# Fitting a nanobody to ribosome-binding factor A

A phenylalanine near the end of the target chain sits among several side chains of the starting nanobody. The target is ribosome-binding factor A from Clostridia. Every structure and binding outcome here is computed, not measured.

Target sequence: MKEKREKRLEKEFRKNIYELLTSKIKNPYITEMFAITAVTVTSDLETADVYVSVFSGSEEAKQRTFEAIASSAGEVRTLLSREMRIRTVPKLNFKKDESFAYGAKIDKIIDGFTYGEHNDDN

Starting binder: QLQLVESGGGLVQAGGSMRLSCAASGTISSFLMGWHRQAPGKQRELVAKILSDVPTYDDSVKGRFTISRDNTKNTVYLQMNSLKVEDTAVYYCAAAHLGGDIKLYWGQGTQVTVSS

Folding the sequences together gives this model.
Amino acid sequence: MKEKREKRLEKEFRKNIYELLTSKIKNPYITEMFAITAVTVTSDLETADVYVSVFSGSEEAKQRTFEAIASSAGEVRTLLSREMRIRTVPKLNFKKDESFAYGAKIDKIIDGFTYGEHNDDN
Amino acid sequence: QLQLVESGGGLVQAGGSMRLSCAASGTISSFLMGWHRQAPGKQRELVAKILSDVPTYDDSVKGRFTISRDNTKNTVYLQMNSLKVEDTAVYYCAAAHLGGDIKLYWGQGTQVTVSS
Repeated sequence: MKEKREKRLEKEFRKNIYELLTSKIKNPYITEMFAITAVTVTSDLETADVYVSVFSGSEEAKQRTFEAIASSAGEVRTLLSREMRIRTVPKLNFKKDESFAYGAKIDKIIDGFTYGEHNDDN
Repeated sequence: QLQLVESGGGLVQAGGSMRLSCAASGTISSFLMGWHRQAPGKQRELVAKILSDVPTYDDSVKGRFTISRDNTKNTVYLQMNSLKVEDTAVYYCAAAHLGGDIKLYWGQGTQVTVSS
């Protein structure tokens, strides 16, 4: 089992990676809505798998957005070190999230935003 | 908890202009921000959204409406030009952060009425 510290770090990476991708990374090909659904870090902090869900009616635009996110891994890693003030940031491996279990909550939020339904997360 | 308060609505003649503002209670720089509208008897529809510095518009408002944000004031704007009677609606500001607490926030809305 992962320690509480590692799970807290994974949550902080998830938030900070999303914030960097949306506020600091200036890539015009990140055009579609996306979520960072999970971050999984090894206990020695060498690598992190960063799971991304991209939302679009165009498969071409989804792929383009994902590739732009993934190509930003080095810049995100550098900025993450500064933002979190940690000496060692794991290598980031961006992966497509193909899980449905976490996606139901995110799908509800995205549907609410896209179609204007007034849906609060409880 | 992010709170959103819309302002700037009112009565305007067709062909006129109006700017809506959405003041947020906290930092919005990483939020997906949007403007939605709901006309009487219709479903709420997305009008414009902005992610990072990339705006996207519904086809019915392209070339007439501009979404922008000022992160130093935690405010999102909708500049509406060449207004049509069909633009009459309650306009809502929306925000979502899809990396932390994944939640959708809505404002209370501001009425825009376009008279012929």

That phenylalanine is target F113. Numbering runs sequentially along each chain, with no antibody scheme, and every swap is in the binder.

## Round 1

Problem: Binder S30, in CDR1, touches target E19 and hydrogen-bonds to T22, while binder K49, in CDR2, rests on target F113. True or false: S to R at position 30 with K to Q at position 49 hardly changes binding.

Solution: False; predicted binding deteriorates. No reliable pose emerges, and either swap could be responsible.

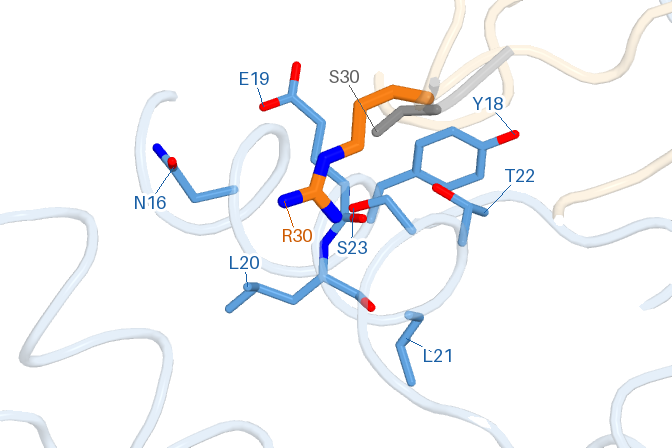
S to R at position 30, overlaid on the earlier pose near target E19 and T22, with the old side chain gray, the new orange and the target blue. Only one of the repeated predictions is pictured each time, with dashes for its possible hydrogen bonds; the discussion ignores those that don't recur across predictions.

## Round 2

Problem: Binder S52, in CDR2, hydrogen-bonds to the backbone of target T22. Would S to L at position 52 make the nanobody bind any differently?

Solution: Yes, more weakly, by prediction. The pose is uncertain, but leucine's inability to form a side-chain hydrogen bond may matter.

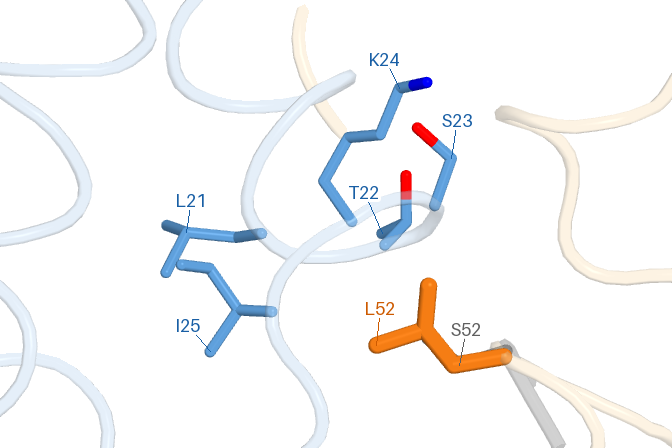
S to L at position 52, overlaid on the earlier pose near target T22.

## Round 3

Problem: Is S to E at position 52, replacing the same partner of target T22, an upgrade?

Solution: No, it is a predicted downgrade, with no dependable structure. Glutamate is polar, yet it presumably has no hydrogen to donate to backbone carbonyls.

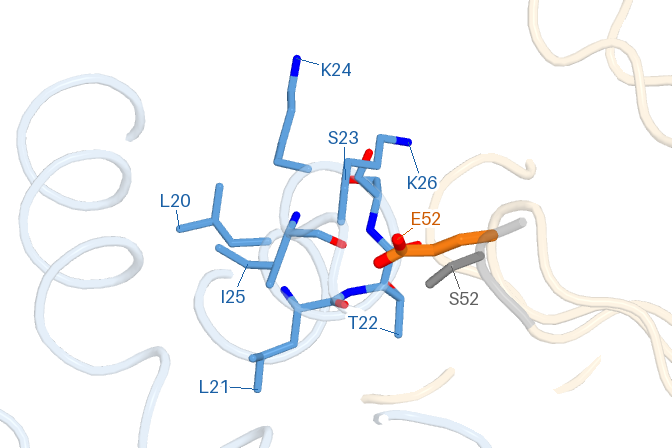
S to E at position 52, overlaid on the earlier pose near target T22 and K26.

## Round 4

Problem: Binder S29 grazes target T22 and S23. Binder L98, in CDR3, packs against target Y18, F34, A35 and I110, and its backbone bonds to that of I36. Does S to K at position 29 with L to Q at position 98 favor binding or disfavor it?

Solution: The pair disfavors it in the model. Contacts are unresolved, though polar glutamine may suit that greasy patch poorly.

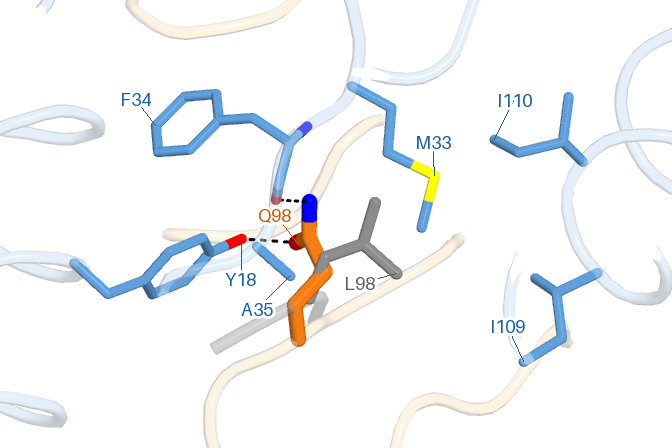
L to Q at position 98, near target Y18, F34 and I110.

## Round 5

Problem: Binder S29 skims target T22 and S23, and binder K49 meets target F113. True or false: S to V at position 29 with K to L at position 49 makes little difference.

Solution: False; computed binding weakens. Without a trustworthy pose, the cause stays open.

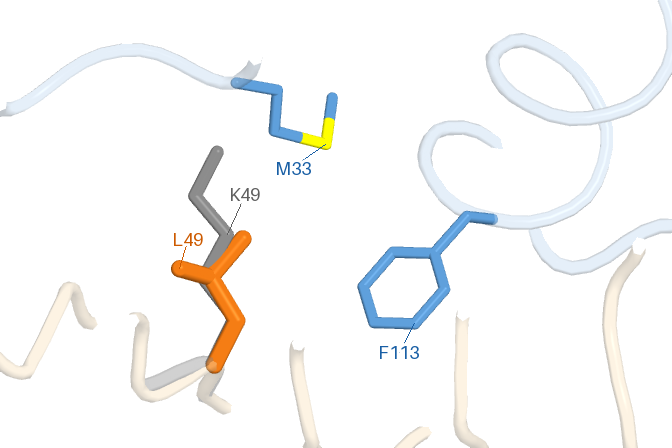
K to L at position 49, overlaid on the earlier pose near target M33 and F113.

## Round 6

Problem: Would K to F at position 49 alone, beside target F113, alter binding?

Solution: Yes, it is expected to weaken, and the placement is uncertain. Every replacement tried here removes a charge, so lysine may supply more than packing.

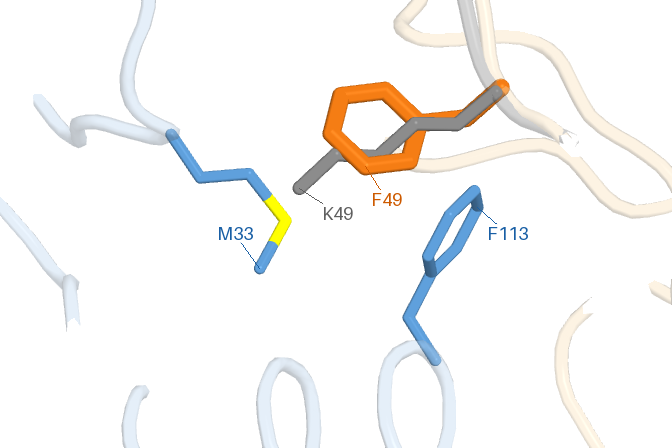
K to F at position 49, overlaid on the earlier pose near target M33 and F113.

## Round 7

Problem: Binder G34, in CDR1, scarcely reaches target F113, and binder S52 bonds to target T22. Is G to D at position 34 with S to M at position 52 an upgrade?

Solution: No, it is a modeled downgrade without a clear pose. Placing a charge beside the ring or losing serine's hydroxyl could each be costly.

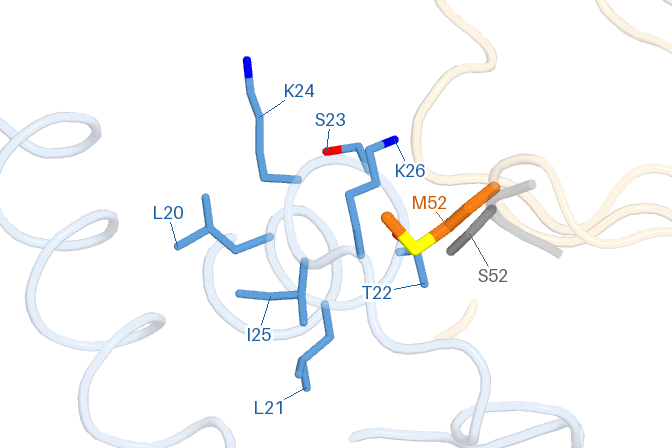
S to M at position 52, overlaid on the earlier pose near target L21 and T22.

## Round 8

Problem: Binder L51, in CDR2, contacts target F34; binder L104, in CDR3, lies against target I109, G112 and F113. Does L to P at position 51 with L to I at position 104 favor binding or disfavor it?

Solution: The prediction disfavors the pair and leaves its geometry unsettled. Proline might distort CDR2, or isoleucine's branching might fit poorly.

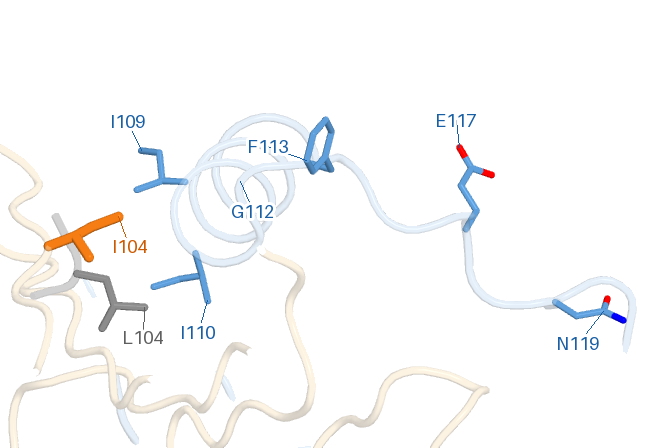
L to I at position 104, near target I109, G112 and F113.

## Round 9

Problem: Binder L98 occupies the patch around target Y18, and binder K103, also in CDR3, touches target D121. True or false: L to P at position 98 with K to F at position 103 changes little.

Solution: False; predicted binding declines. No firm pose is available, but proline's missing backbone hydrogen and shorter reach could contribute.

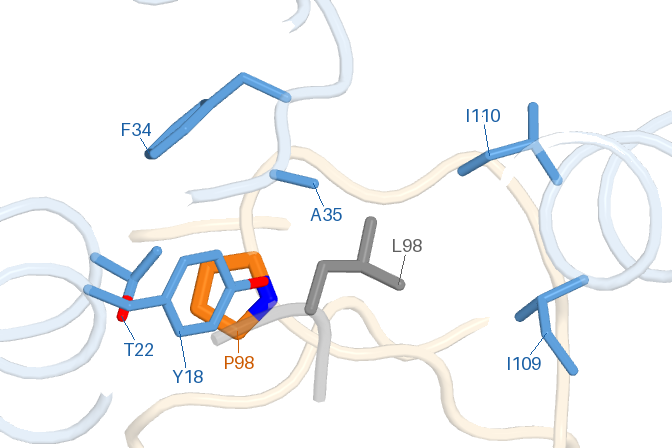
L to P at position 98, overlaid on the earlier pose near target Y18 and F34.

## Round 10

Problem: Binder L51 meets target F34, and binder I102, in CDR3, touches target Y102, I106 and I109. Would L to F at position 51 with I to P at position 102 alter binding?

Solution: Yes, predicted binding strengthens, making this the best design so far. Binder F51 spans target E32, M33 and F34, while binder P102 meets target K105 and I106. Binder S52 loses its hydrogen bond. The broader ring may pack better, or proline may steady CDR3; neither can be credited alone.

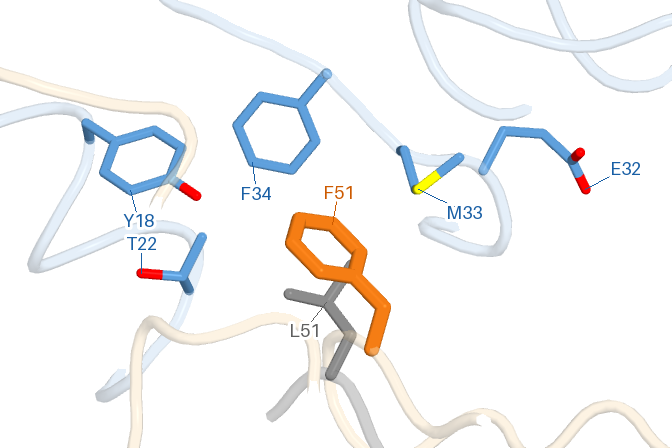
L to F at position 51, near target E32, M33 and F34.

## Round 11

Problem: Binder K103 now only brushes target I109. Is K to T at position 103 an upgrade?

Solution: No, it is a computed sideways move and is not kept. Threonine makes the same glancing contact, suggesting a peripheral position.

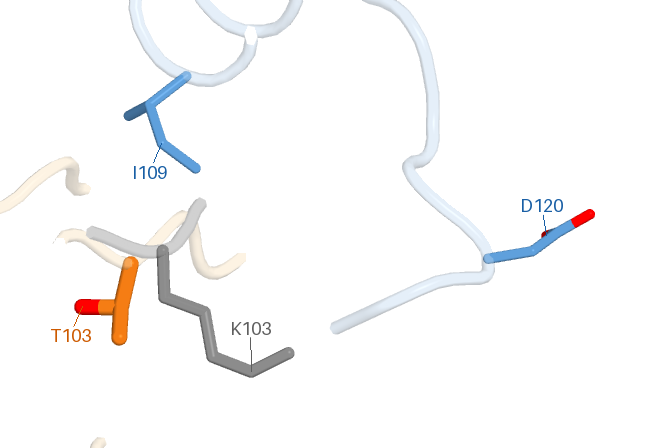
K to T at position 103, near target I109 and D120.

## Round 12

Problem: Binder M33, in CDR1, has minimal contact with target F113. Does M to V at position 33 favor binding or disfavor it?

Solution: Neither, the prediction suggests, so methionine stays. Valine also hardly reaches the ring, probably leaving little to gain or lose.

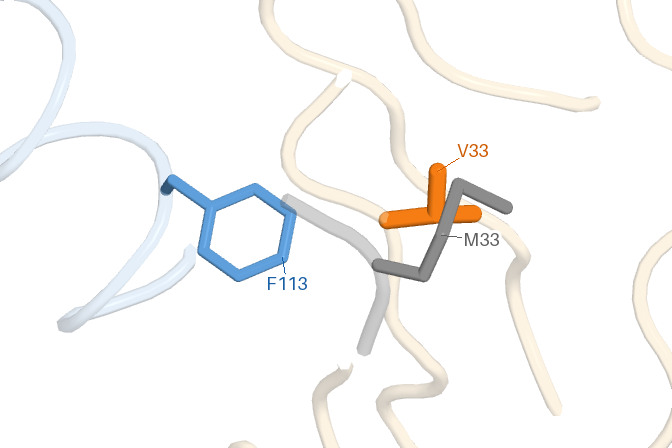
M to V at position 33, near target F113.

## Round 13

Problem: Binder S29 grazes target T22 and S23; binder L98 now contacts target Y18, M33 and I110. True or false: S to L at position 29 with L to I at position 98 changes binding very little.

Solution: True, as modeled, and neither is kept. Binder L29 skims target E19, and binder I98 meets target M33 and F55. Binder S30 loses its hydrogen bonds, perhaps offset by gains such as a salt bridge from binder K49 to target E32.

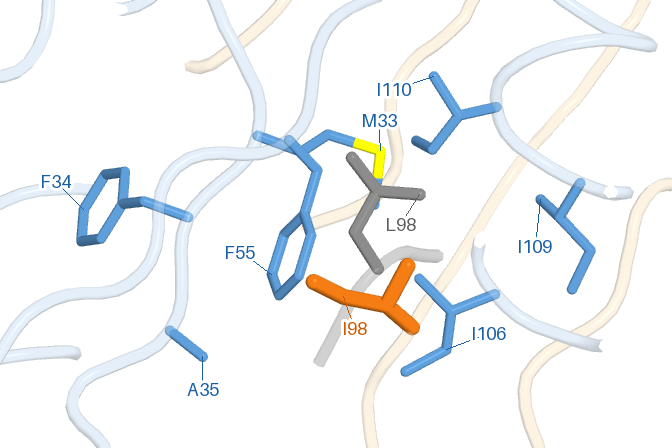
L to I at position 98, near target M33 and F55.

## Round 14

Problem: Binder S52 now sits loosely beside target L21, T22, I30 and F34. Would S to R at position 52 make the nanobody bind differently?

Solution: Yes, far more strongly by prediction, giving the best design so far. Arginine hydrogen-bonds to the backbones of target L21, I25, N27 and I30 and packs against T22 and I30. Its long reach and multiple donors probably satisfy carbonyls as leucine, glutamate and methionine cannot.

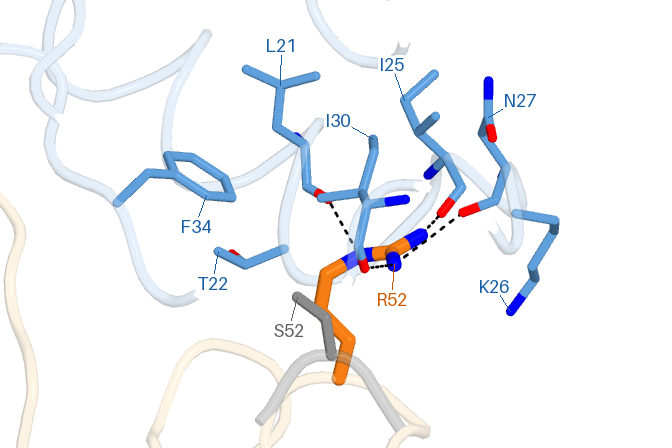
S to R at position 52, near target L21, I25, N27 and I30.

## Round 15

Problem: Binder L98 touches target Y18, M33, I106 and I110; binder P102 touches target K105 and I106. Is L to F at position 98 with P to V at position 102 an upgrade?

Solution: No, it is a predicted downgrade. Binder F98 trades target M33 and I106 for A35 and I109, while binder V102 trades target K105 for I109. Shifted packing or a looser loop may be responsible.

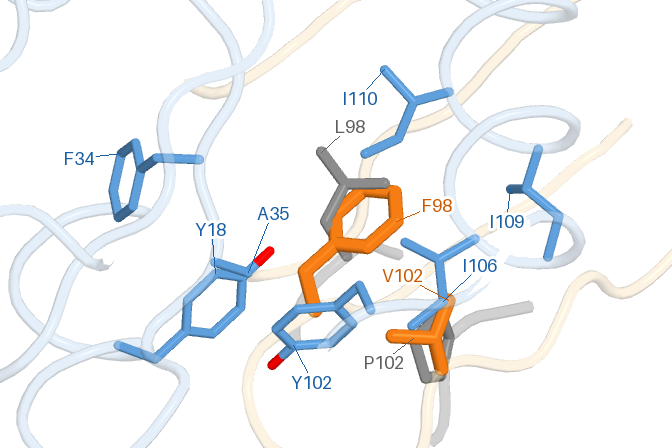
L to F at position 98 and P to V at position 102, near target Y18, I106 and I109.

## Round 16

Problem: Binder R52 bonds to the target backbone between L21 and I30, and binder L98 lies against target Y18 and M33. Does R to Y at position 52 with L to Y at position 98 favor binding or disfavor it?

Solution: The pair strongly disfavors modeled binding and yields no reliable pose. Losing arginine's network is a plausible cause, though bulk at 98 may contribute.

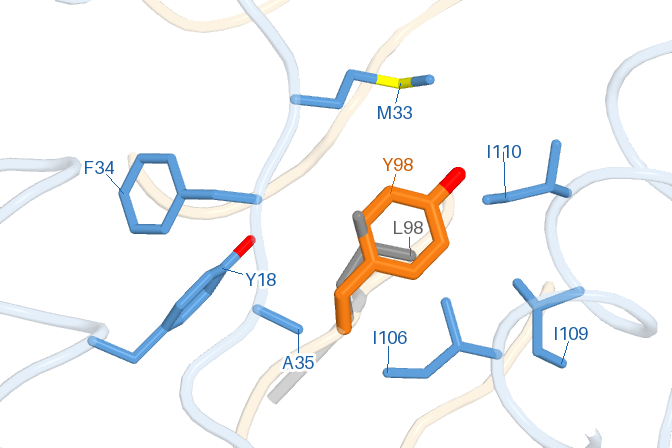
L to Y at position 98, near target Y18, M33 and I110.

## Round 17

Problem: In CDR1, binder L32 contacts target M33 and F113, while binder G34 scarcely reaches that ring. True or false: L to A at position 32 with G to A at position 34 changes little.

Solution: False; predicted binding improves, and both swaps carry forward. Binder A32 keeps both partners, and binder A34 packs against target F113 as binder H36 stops doing so. Trimming one side chain while adding a methyl nearby may seat the ring better.

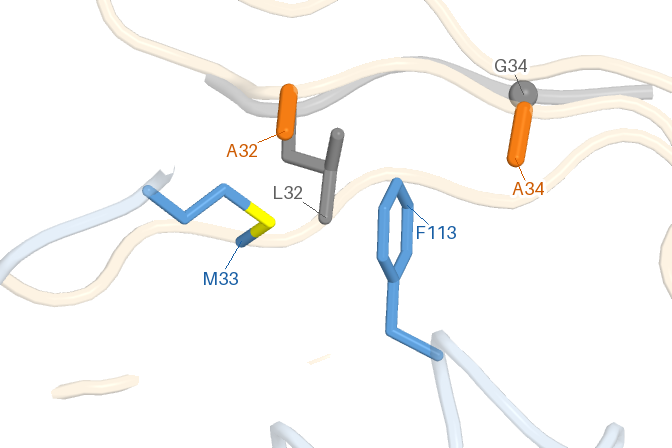
L to A at position 32 and G to A at position 34, near target M33 and F113.

## Round 18

Problem: Binder R52 bonds to the target backbone, and binder L104 meets target I109, G112 and F113. Would R to W at position 52 with L to I at position 104 alter binding?

Solution: Yes, computed binding is far weaker, with no dependable pose. Tryptophan probably cannot reproduce arginine's bonds, but isoleucine at 104, also present in round 8, may share the blame.

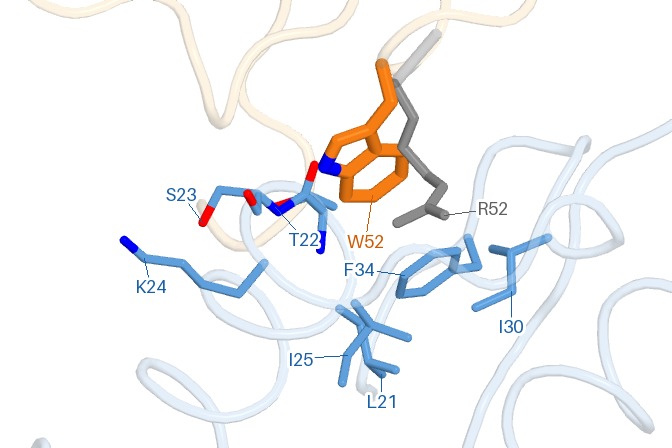
R to W at position 52, overlaid on the earlier pose near target L21, T22 and I30.

## What this target wants

The best design overall comes from round 17, retains the swaps of rounds 10 and 14, and is predicted to bind far better than the start.

Final binder: QLQLVESGGGLVQAGGSMRLSCAASGTISSFAMAWHRQAPGKQRELVAKIFRDVPTYDDSVKGRFTISRDNTKNTVYLQMNSLKVEDTAVYYCAAAHLGGDPKLYWGQGTQVTVSS

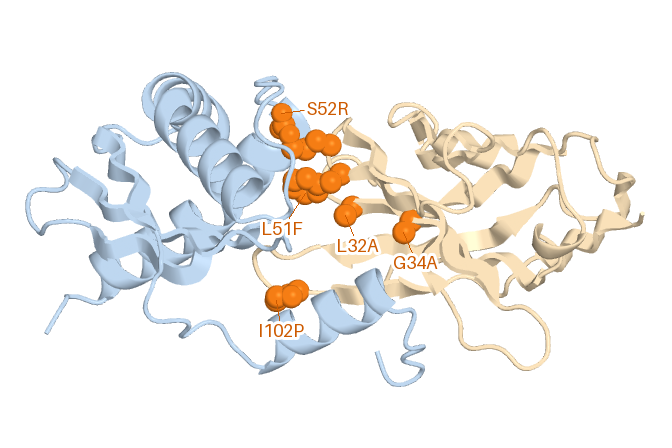
The final complex, with the target pale blue, the binder pale orange and side chains differing from the start as orange spheres.

The predictions most clearly favor arginine at binder position 52, donating hydrogen bonds to the target backbone. Around target F113, they favor small alanines at binder positions 32 and 34, with K49 and L104 retained. They also favor aromatic binder F51 against target E32 to F34, together with binder P102 against the target helix, although these two, like the alanines, gain only as a pair. An aliphatic side chain at binder position 98 appears to suit the patch around target M33.

The predictions discourage hydrophobic, aromatic or acidic residues at binder position 52 and the uncharged replacements tried at 49. On paired evidence alone, they also discourage glutamine, proline or aromatic rings at 98.